User: A tryptophan and a nearby tyrosine sit on a long loop of a Peroxin/Ferlin domain-containing protein from Saccharomycetales. How does a 63-residue minibinder engage that site?

Target sequence: MEPYNKLLVQLDSANFDTFGFTQNNMDFVSLLAPSSRIKNTNVQCEYEFESLVENQRGLMFFGITFFSSKSLLPVLDPPLFLRLNGKRVRLPYDSIDNFVLPDFDWIWAWSLWYVLMLHDVDDLGWAYLRVWGKHWHGKYQFGDTVRRRVWIRMRQRG

Starting binder: SKEEEELRKKLKRVLRQHKHNPDLAKFLAEPMIEKLKEKKPKDEETKKLVEKMIKFFEKAAKS

Predicted starting complex, target first:
């Protein structure tokens, strides 16, 4: 399975609305599958996406909601960082820049992590909800207490 | 018209993603231009959007 199609399938399974960009729902799936672009370089490289879900809770002070990674409730809330399958990721100093590659054969293909913007999110990549669940929306609504965004970065080996 | 509106919504999401992520835009630029040139827009608004996107990806290919 092409790395980008694999990512889109994983996002759908995690209830991130991909706006129908999955293999079965869009004529643009081939545009989002980088196999032809990768082969144009004549370099035999293996490419994979790393992804991280960043979770935050908002605290309300006098009717104003302030979102923070430090506001997550122990045990009751999901961890700050998750894989798309829900597995906890613990990062030194809570920084995505400290994410460790699977082994020494891998290097980053991109110099940065990027926020995924393909789905219903605001200008910073956040999706909001009243409580943890499904059907996230890309515009803050009064009463929303949680938000999340997805970070992606490509790694390569070969 | 509904078909054109759906197409424009999807194209705008594609453009937003690749404006946000220039590394991805560069890697996909050539096949994206090819696919965008295959589109046959039915109205002027969609045609202008496709032309804008082709120019964007042509620039991304050179970065």
């Amino acid at each position: 399975m092409e790395p980008y199609n694999k990512l889109l399938v994983q996002l759908d399974s995690a209830n991130f609305d991909t706006f129908g960009f999955t293999q079965n729902n869009m004529d643009f799936v081939s545009l989002l599958a980088p196999s032809s672009r990768i082969k144009n370089t004549n370099v035999q490289c293996e490419y994979e996406f790393e992804s991280l879900v960043e979770n935050q809770r908002g605290l309300m002070f006098f009717g104003i909601t302030f979102f923070s990674s430090k506001s997550l409730l122990p045990v009751l809330d999901p961890p700050l960082f998750l894989r798309l399958n829900g597995k906890r990721v613990r990062l030194p100093y809570d920084s995505i820049d400290n994410f460790v590659l699977p082994d020494f054969d891998w290097i980053w293909a991109w110099s940065l992590w990027y926020v995924l913007m393909l789905h219903d999110v605001d200008d910073l990549g956040w999706a909001y909800l009243r409580v943890w669940g499904k059907h996230w929306h890309g515009k803050y609504q009064f009463g929303d207490t949680v938000r999340r965004r997805v970070w992606i970065r490509m790694r390569q080996r070969g | 018209s509904k078909e054109e509106e759906e197409l424009r919504k999807k194209l705008k999401r594609v453009l937003r993603q690749h404006k946000h992520n220039p590394d991805l835009a560069k890697f996909l630029a050539e096949p994206m231009i090819e696919k965008l040139k295959e589109k046959k827009p039915k109205d002027e608004e969609t045609k202008k959007l496709v032309e804008k996107m082709i120019k964007f990806f042509e620039k991304a290919a050179k970065s």

Reply: Every structure and binding effect here is computed, and none is measured. From the binder's first helix, R13, R16, Q17 and H20 meet the target's loop around L116 to V121. Binder N21 to L24 cover the target's W110 and Y114, while the second helix runs past target L31.

User: Where does the K26->F, P31->Q, M32->Y mutant stand against the starting design, our reference?

Reply: Far behind in predicted binding. In the second helix, K26 has no steady partner, P31 grazes target R37, and M32 rests on target L31. Tyrosine may fit there less easily than flexible methionine, but the mutant has no reliable placement to confirm that.

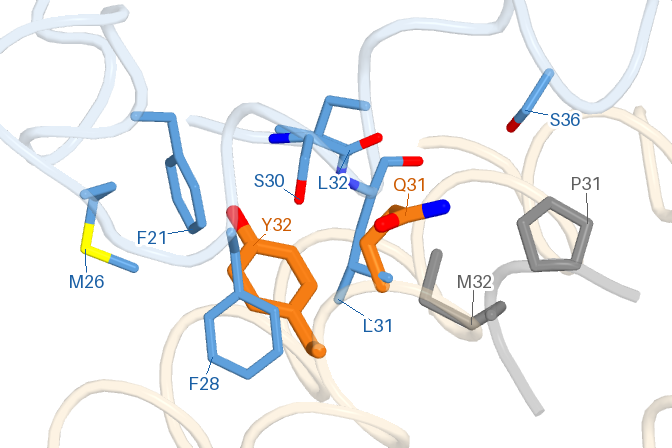
P31->Q and M32->Y overlaid on the reference pose near target L31 and L32, with old side chains gray, new ones orange and target residues blue. Only one of the repeated predictions is pictured each time, with dashes for its possible hydrogen bonds; some don't hold up in repeat predictions, and the text doesn't count them.

User: Would L7->M, L24->V and A29->Q disrupt binding?

Reply: Yes, severely, by prediction, and the docking becomes uncertain. Of these, only L24 touches the target steadily, at W110. Shorter valine may fail to reach that indole ring, though the other swaps could disturb the binder's own packing.

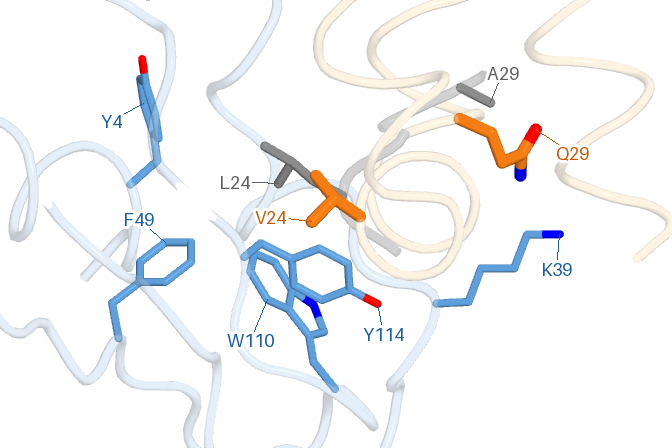
L24->V and A29->Q near target Y4, W110 and Y114.

User: Which way does affinity move with R13->Q, D23->S and K39->E?

Reply: Sharply downward in the model, with no trustworthy pose. R13 lies against target F19 and D120 and hydrogen-bonds to the H119 backbone. D23 hydrogen-bonds to target Y114, and K39 pairs with target D27. Removing positive charge beside these aspartates is a plausible cost, as is shortening D23.

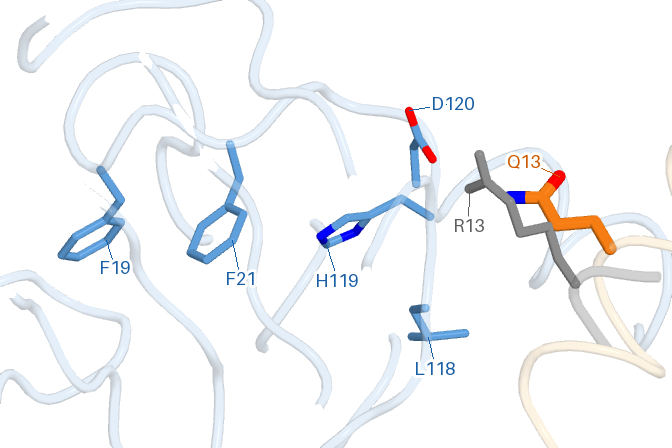
R13->Q near target F19, H119 and D120.

User: Verdict on F27->L, K35->R and K39->M?

Reply: Predicted to be beneficial, so this mutant becomes the reference. In the second helix, L27 gains a hydrophobic contact with target M154, where phenylalanine had no steady partner. R35 hydrogen-bonds to the backbone of target L31, which lysine only leaned on. These gains may outweigh losing the K39 salt bridge and binder Q17's bond to the target L118 backbone, but no single swap can take the credit.

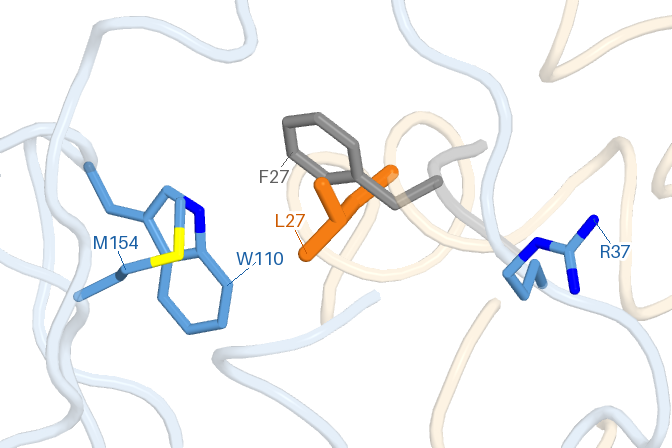
F27->L near target R37, W110 and M154.

User: How does Q17->F, H20->E, I33->L compare with the new reference?

Reply: It is predicted to trail badly, without a dependable pose. Q17 hydrogen-bonds to the backbone of target V115 and M117, and H20 to that of V115. Phenylalanine cannot make such bonds, and glutamate's side chain normally cannot donate one. I33 has no steady target contact.

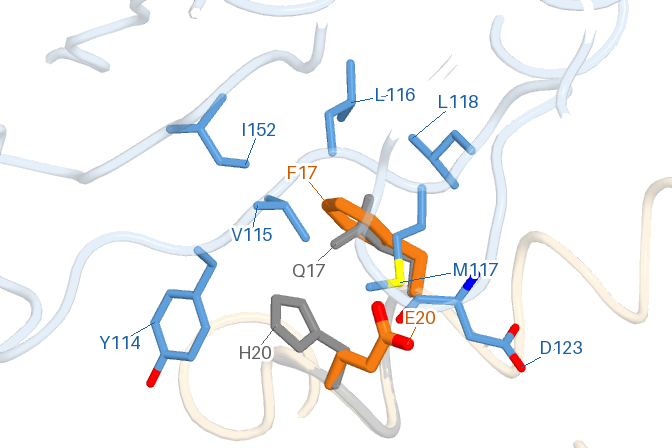
Q17->F and H20->E overlaid on the reference pose beside target Y114 to L118.

User: Would K10->F, R13->K and N21->F weaken binding?

Reply: Yes, greatly, in the prediction. F10 finds target N25, F28 and V29, and F21 lies on target Y114 and V115 instead of W110 and Y114. However, K13 lacks arginine's salt bridge to target D120, and the binder shifts. Its P22, D23 and L28 lose target Y114, W110 and Y4, respectively. The new aromatic contacts seem to come at the expense of the existing fit.

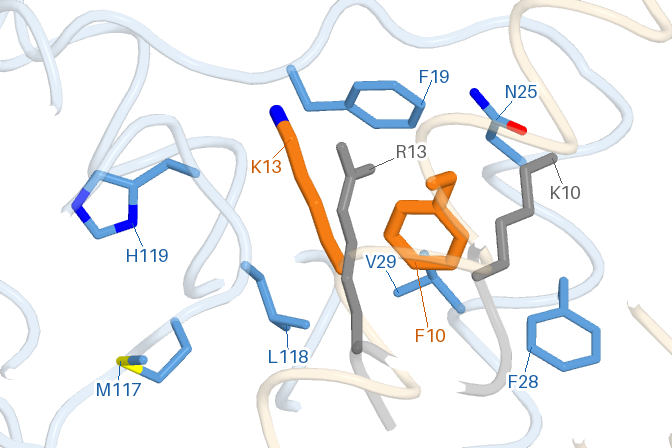
R13->K and K10->F near target F19, F28 and L118.

User: What happens to affinity with N21->I and P31->R?

Reply: Computed affinity drops steeply, and the binder's position is unclear. N21 links the first two helices while touching target W110 and Y114, and P31 rests on target P34. Asparagine accepts turn geometries that branched isoleucine resists, which may matter, although the long arginine could also be responsible.

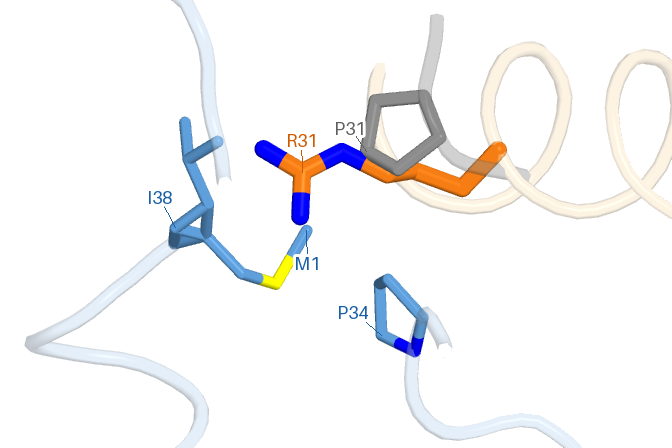
P31->R overlaid on the reference pose near target M1, P34 and I38.

User: Your verdict on R13->K, H20->K and E34->Q?

Reply: Strongly detrimental, as modelled, with no settled pose. Lysine keeps R13's charge but lacks the broad guanidinium group that pairs with target D120. It also replaces the H20 ring lying on target Y114, V115 and M117. E34 has no steady partner, so the lysines are likelier causes.

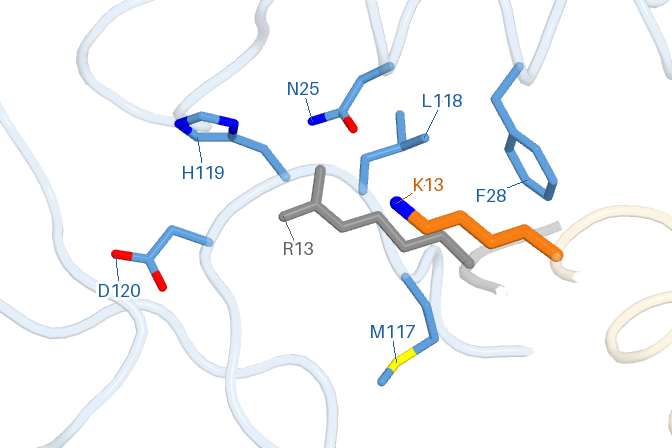
R13->K near target L118, H119 and D120.

User: Where does R16->F with L28->M rank?

Reply: Far below the reference in predicted binding. R16, on the first helix, hydrogen-bonds to the backbone of target M117, H119 and V121 and forms a salt bridge with D123. Phenylalanine can do neither. L28's contact with target Y4 is also at stake, and no reliable pose emerges to separate the effects.

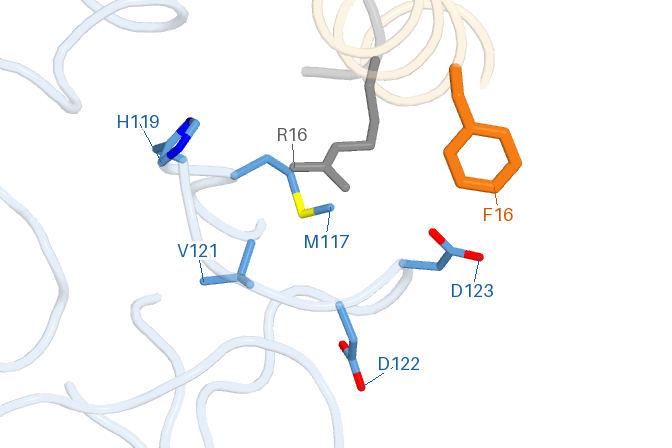
R16->F near target M117, H119, V121 and D123.

User: Would H20->E, L24->A and E38->N disrupt binding?

Reply: Yes, the model predicts heavy disruption and cannot place the binder with confidence. L24 now touches target Y4 and W110, and alanine probably leaves a gap between those rings. Glutamate again removes H20's ring from the target loop. E38 makes no steady contact.

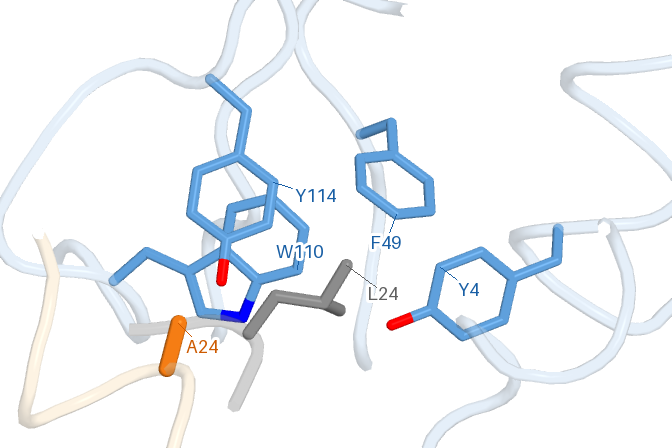
L24->A near target Y4, F49 and W110.

User: Which direction does affinity take with L7->N and R35->Q?

Reply: Far downward, by prediction, with the pose unresolved. Binder L7 only brushes target L31, while R35 bonds to that residue's backbone. Glutamine may be too short for the bond, and asparagine may destabilize the first helix. The modest contacts alone hardly explain so large a drop.

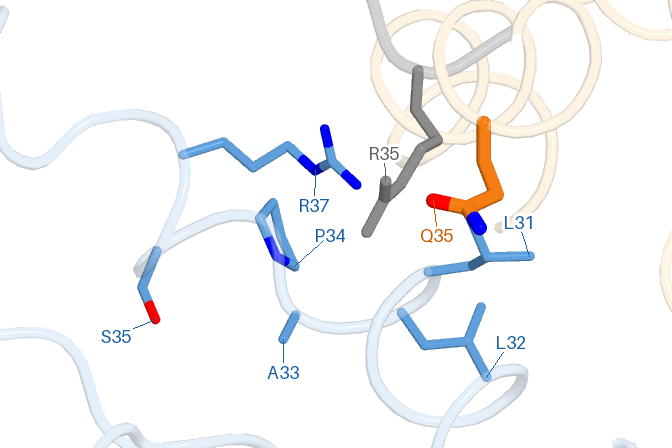
R35->Q near target L31 to S35.

User: Verdict on R16->H, N21->D and L24->V?

Reply: Expected to be very detrimental, with no credible docking. Histidine lacks R16's reach and dependable charge for target D123. Aspartate puts a charge beside target W110 and Y114, and valine trims the contact with target Y4 and W110. Any of these could contribute.

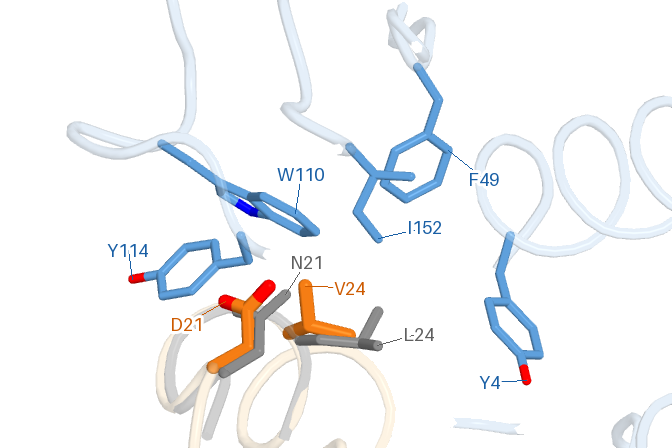
N21->D and L24->V overlaid on the reference pose near target Y4, W110 and Y114.

User: How does R13->L with H20->F stand against the reference?

Reply: Far behind in the prediction, and its placement is uncertain. These side chains could in principle pack on the target's L118 and M117. Neither can replace R13's salt bridge to target D120 or H20's bond to the V115 backbone, suggesting that hydrophobic bulk is not enough.

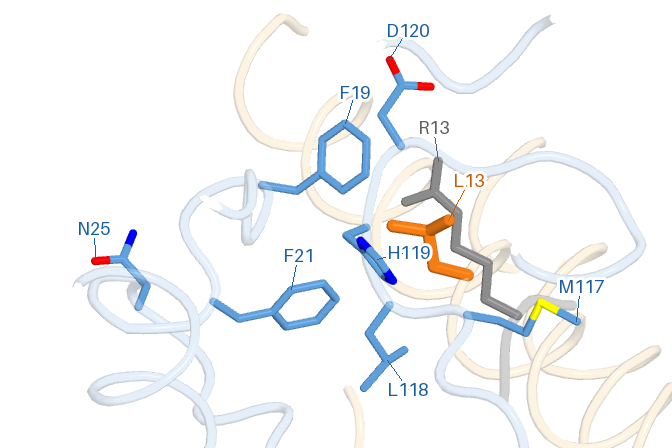
R13->L near target M117 to D120.

User: Would R13->Q, H20->M and E30->P impair binding?

Reply: Yes, predicted binding suffers greatly and no firm pose remains. Glutamine offers target D120 no countercharge, and methionine gives up H20's ring and hydrogen bonding. E30 has no steady target contact, but proline could kink the second helix.

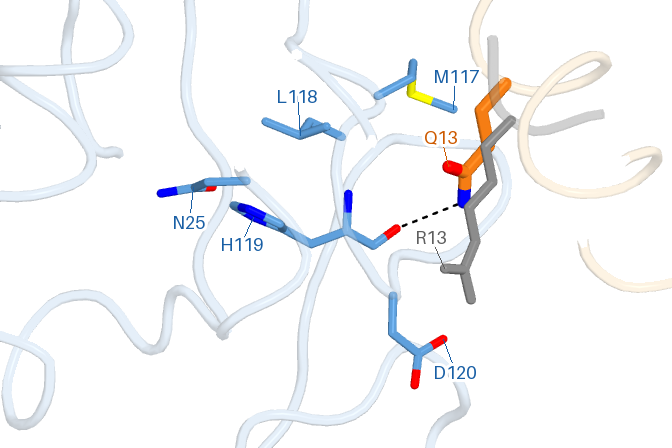
R13->Q near target N25, L118 and D120.

User: Which way does affinity go with H20->W, N21->I and L27->Y?

Reply: Steeply down in the model, with no reliable pose. Tryptophan can donate a hydrogen bond but may be too large for H20's place against target Y114, V115 and M117. Isoleucine may strain the turn, and tyrosine brings a bulky polar ring to L27's contact with target M154.

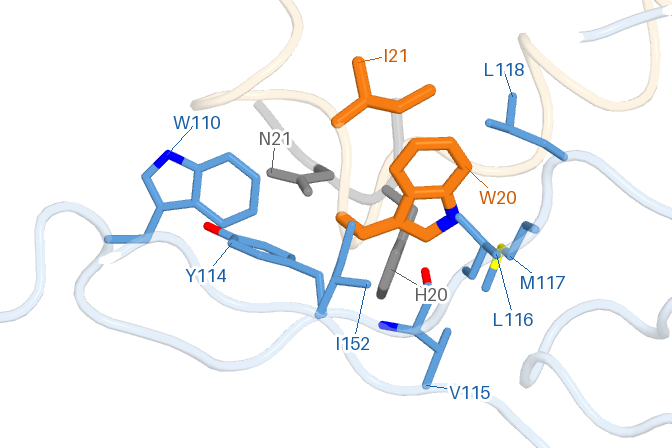
H20->W and N21->I overlaid on the reference pose near target W110, Y114 and M117.

User: Verdict on H18->G and K48->E?

Reply: Beneficial, by prediction, and this mutant is the new reference. Neither position, in the first and third helices, contacts the target steadily before or after. Binder L11 does gain a contact with target L31. A subtle change in helix packing or overall charge is possible, but the contacts do not establish a cause.

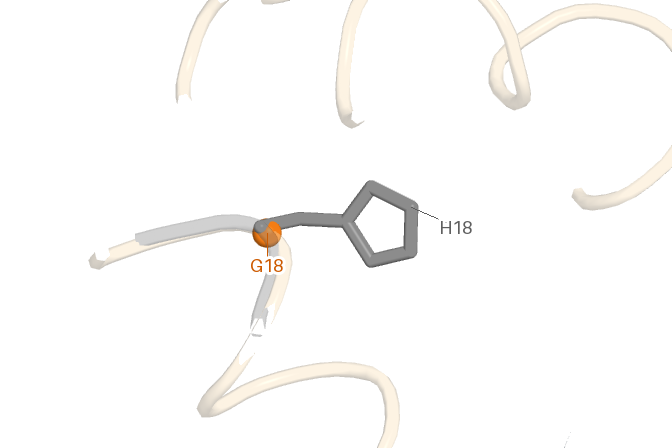
H18->G, with no target residue close enough to be drawn.

User: Where does Q17->W with L27->T stand?

Reply: Behind the reference in predicted binding. W17 keeps the backbone bond to target V115 and reaches target L7, but loses the bond to M117. L27, by now against target P3, Y4 and F49, becomes a threonine that touches P3 and M154 and hydrogen-bonds to W110. Binder R13 also loses its salt bridge to target D27 and its packing on D120. New contacts from binder L7 and K10 around target L31 apparently do not compensate.

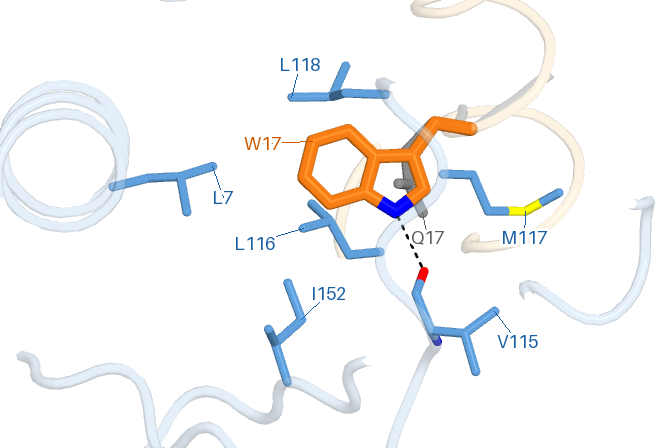
Q17->W near target L7 and V115 to L118.

User: Which design comes out best, and what does this target want?

Reply: The best carries F27->L, K35->R, K39->M, H18->G and K48->E. It is predicted to bind far better than the start, with a confidently modelled interface.

Final binder: SKEEEELRKKLKRVLRQGKHNPDLAKLLAEPMIERLKEMKPKDEETKELVEKMIKFFEKAAKS

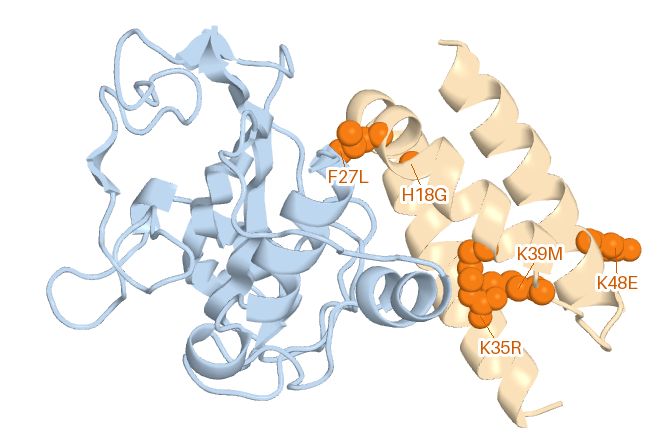
The whole final complex, with the target pale blue, the binder pale orange and side chains that differ from the start as orange spheres.

The predictions favor a polar face on the first helix, matched to the target loop's backbone and nearby acids. Binder R13 pairs with target D27 and D120, and R16 with D123 and the loop backbone. Q17 bonds to the backbone of target V115 and M117, with compact H20 packed alongside.

They also favor N21, P22 and D23 against target Y114, with D23 supplying a hydrogen bond. Beyond that, aliphatic side chains suit the target's hydrophobic surface: binder L24 on target L7 and W110, binder L27 on target P3, Y4 and F49, and binder L28 on target F28. Binder L11, M32 and M39 gather around target L31, whose backbone bonds to R35.

The predictions argue against replacing R13 or R16, putting large aromatics at binder positions 17, 20 or 21, or shrinking L24. Since the swaps always come in groups, these preferences are inferences from combined changes.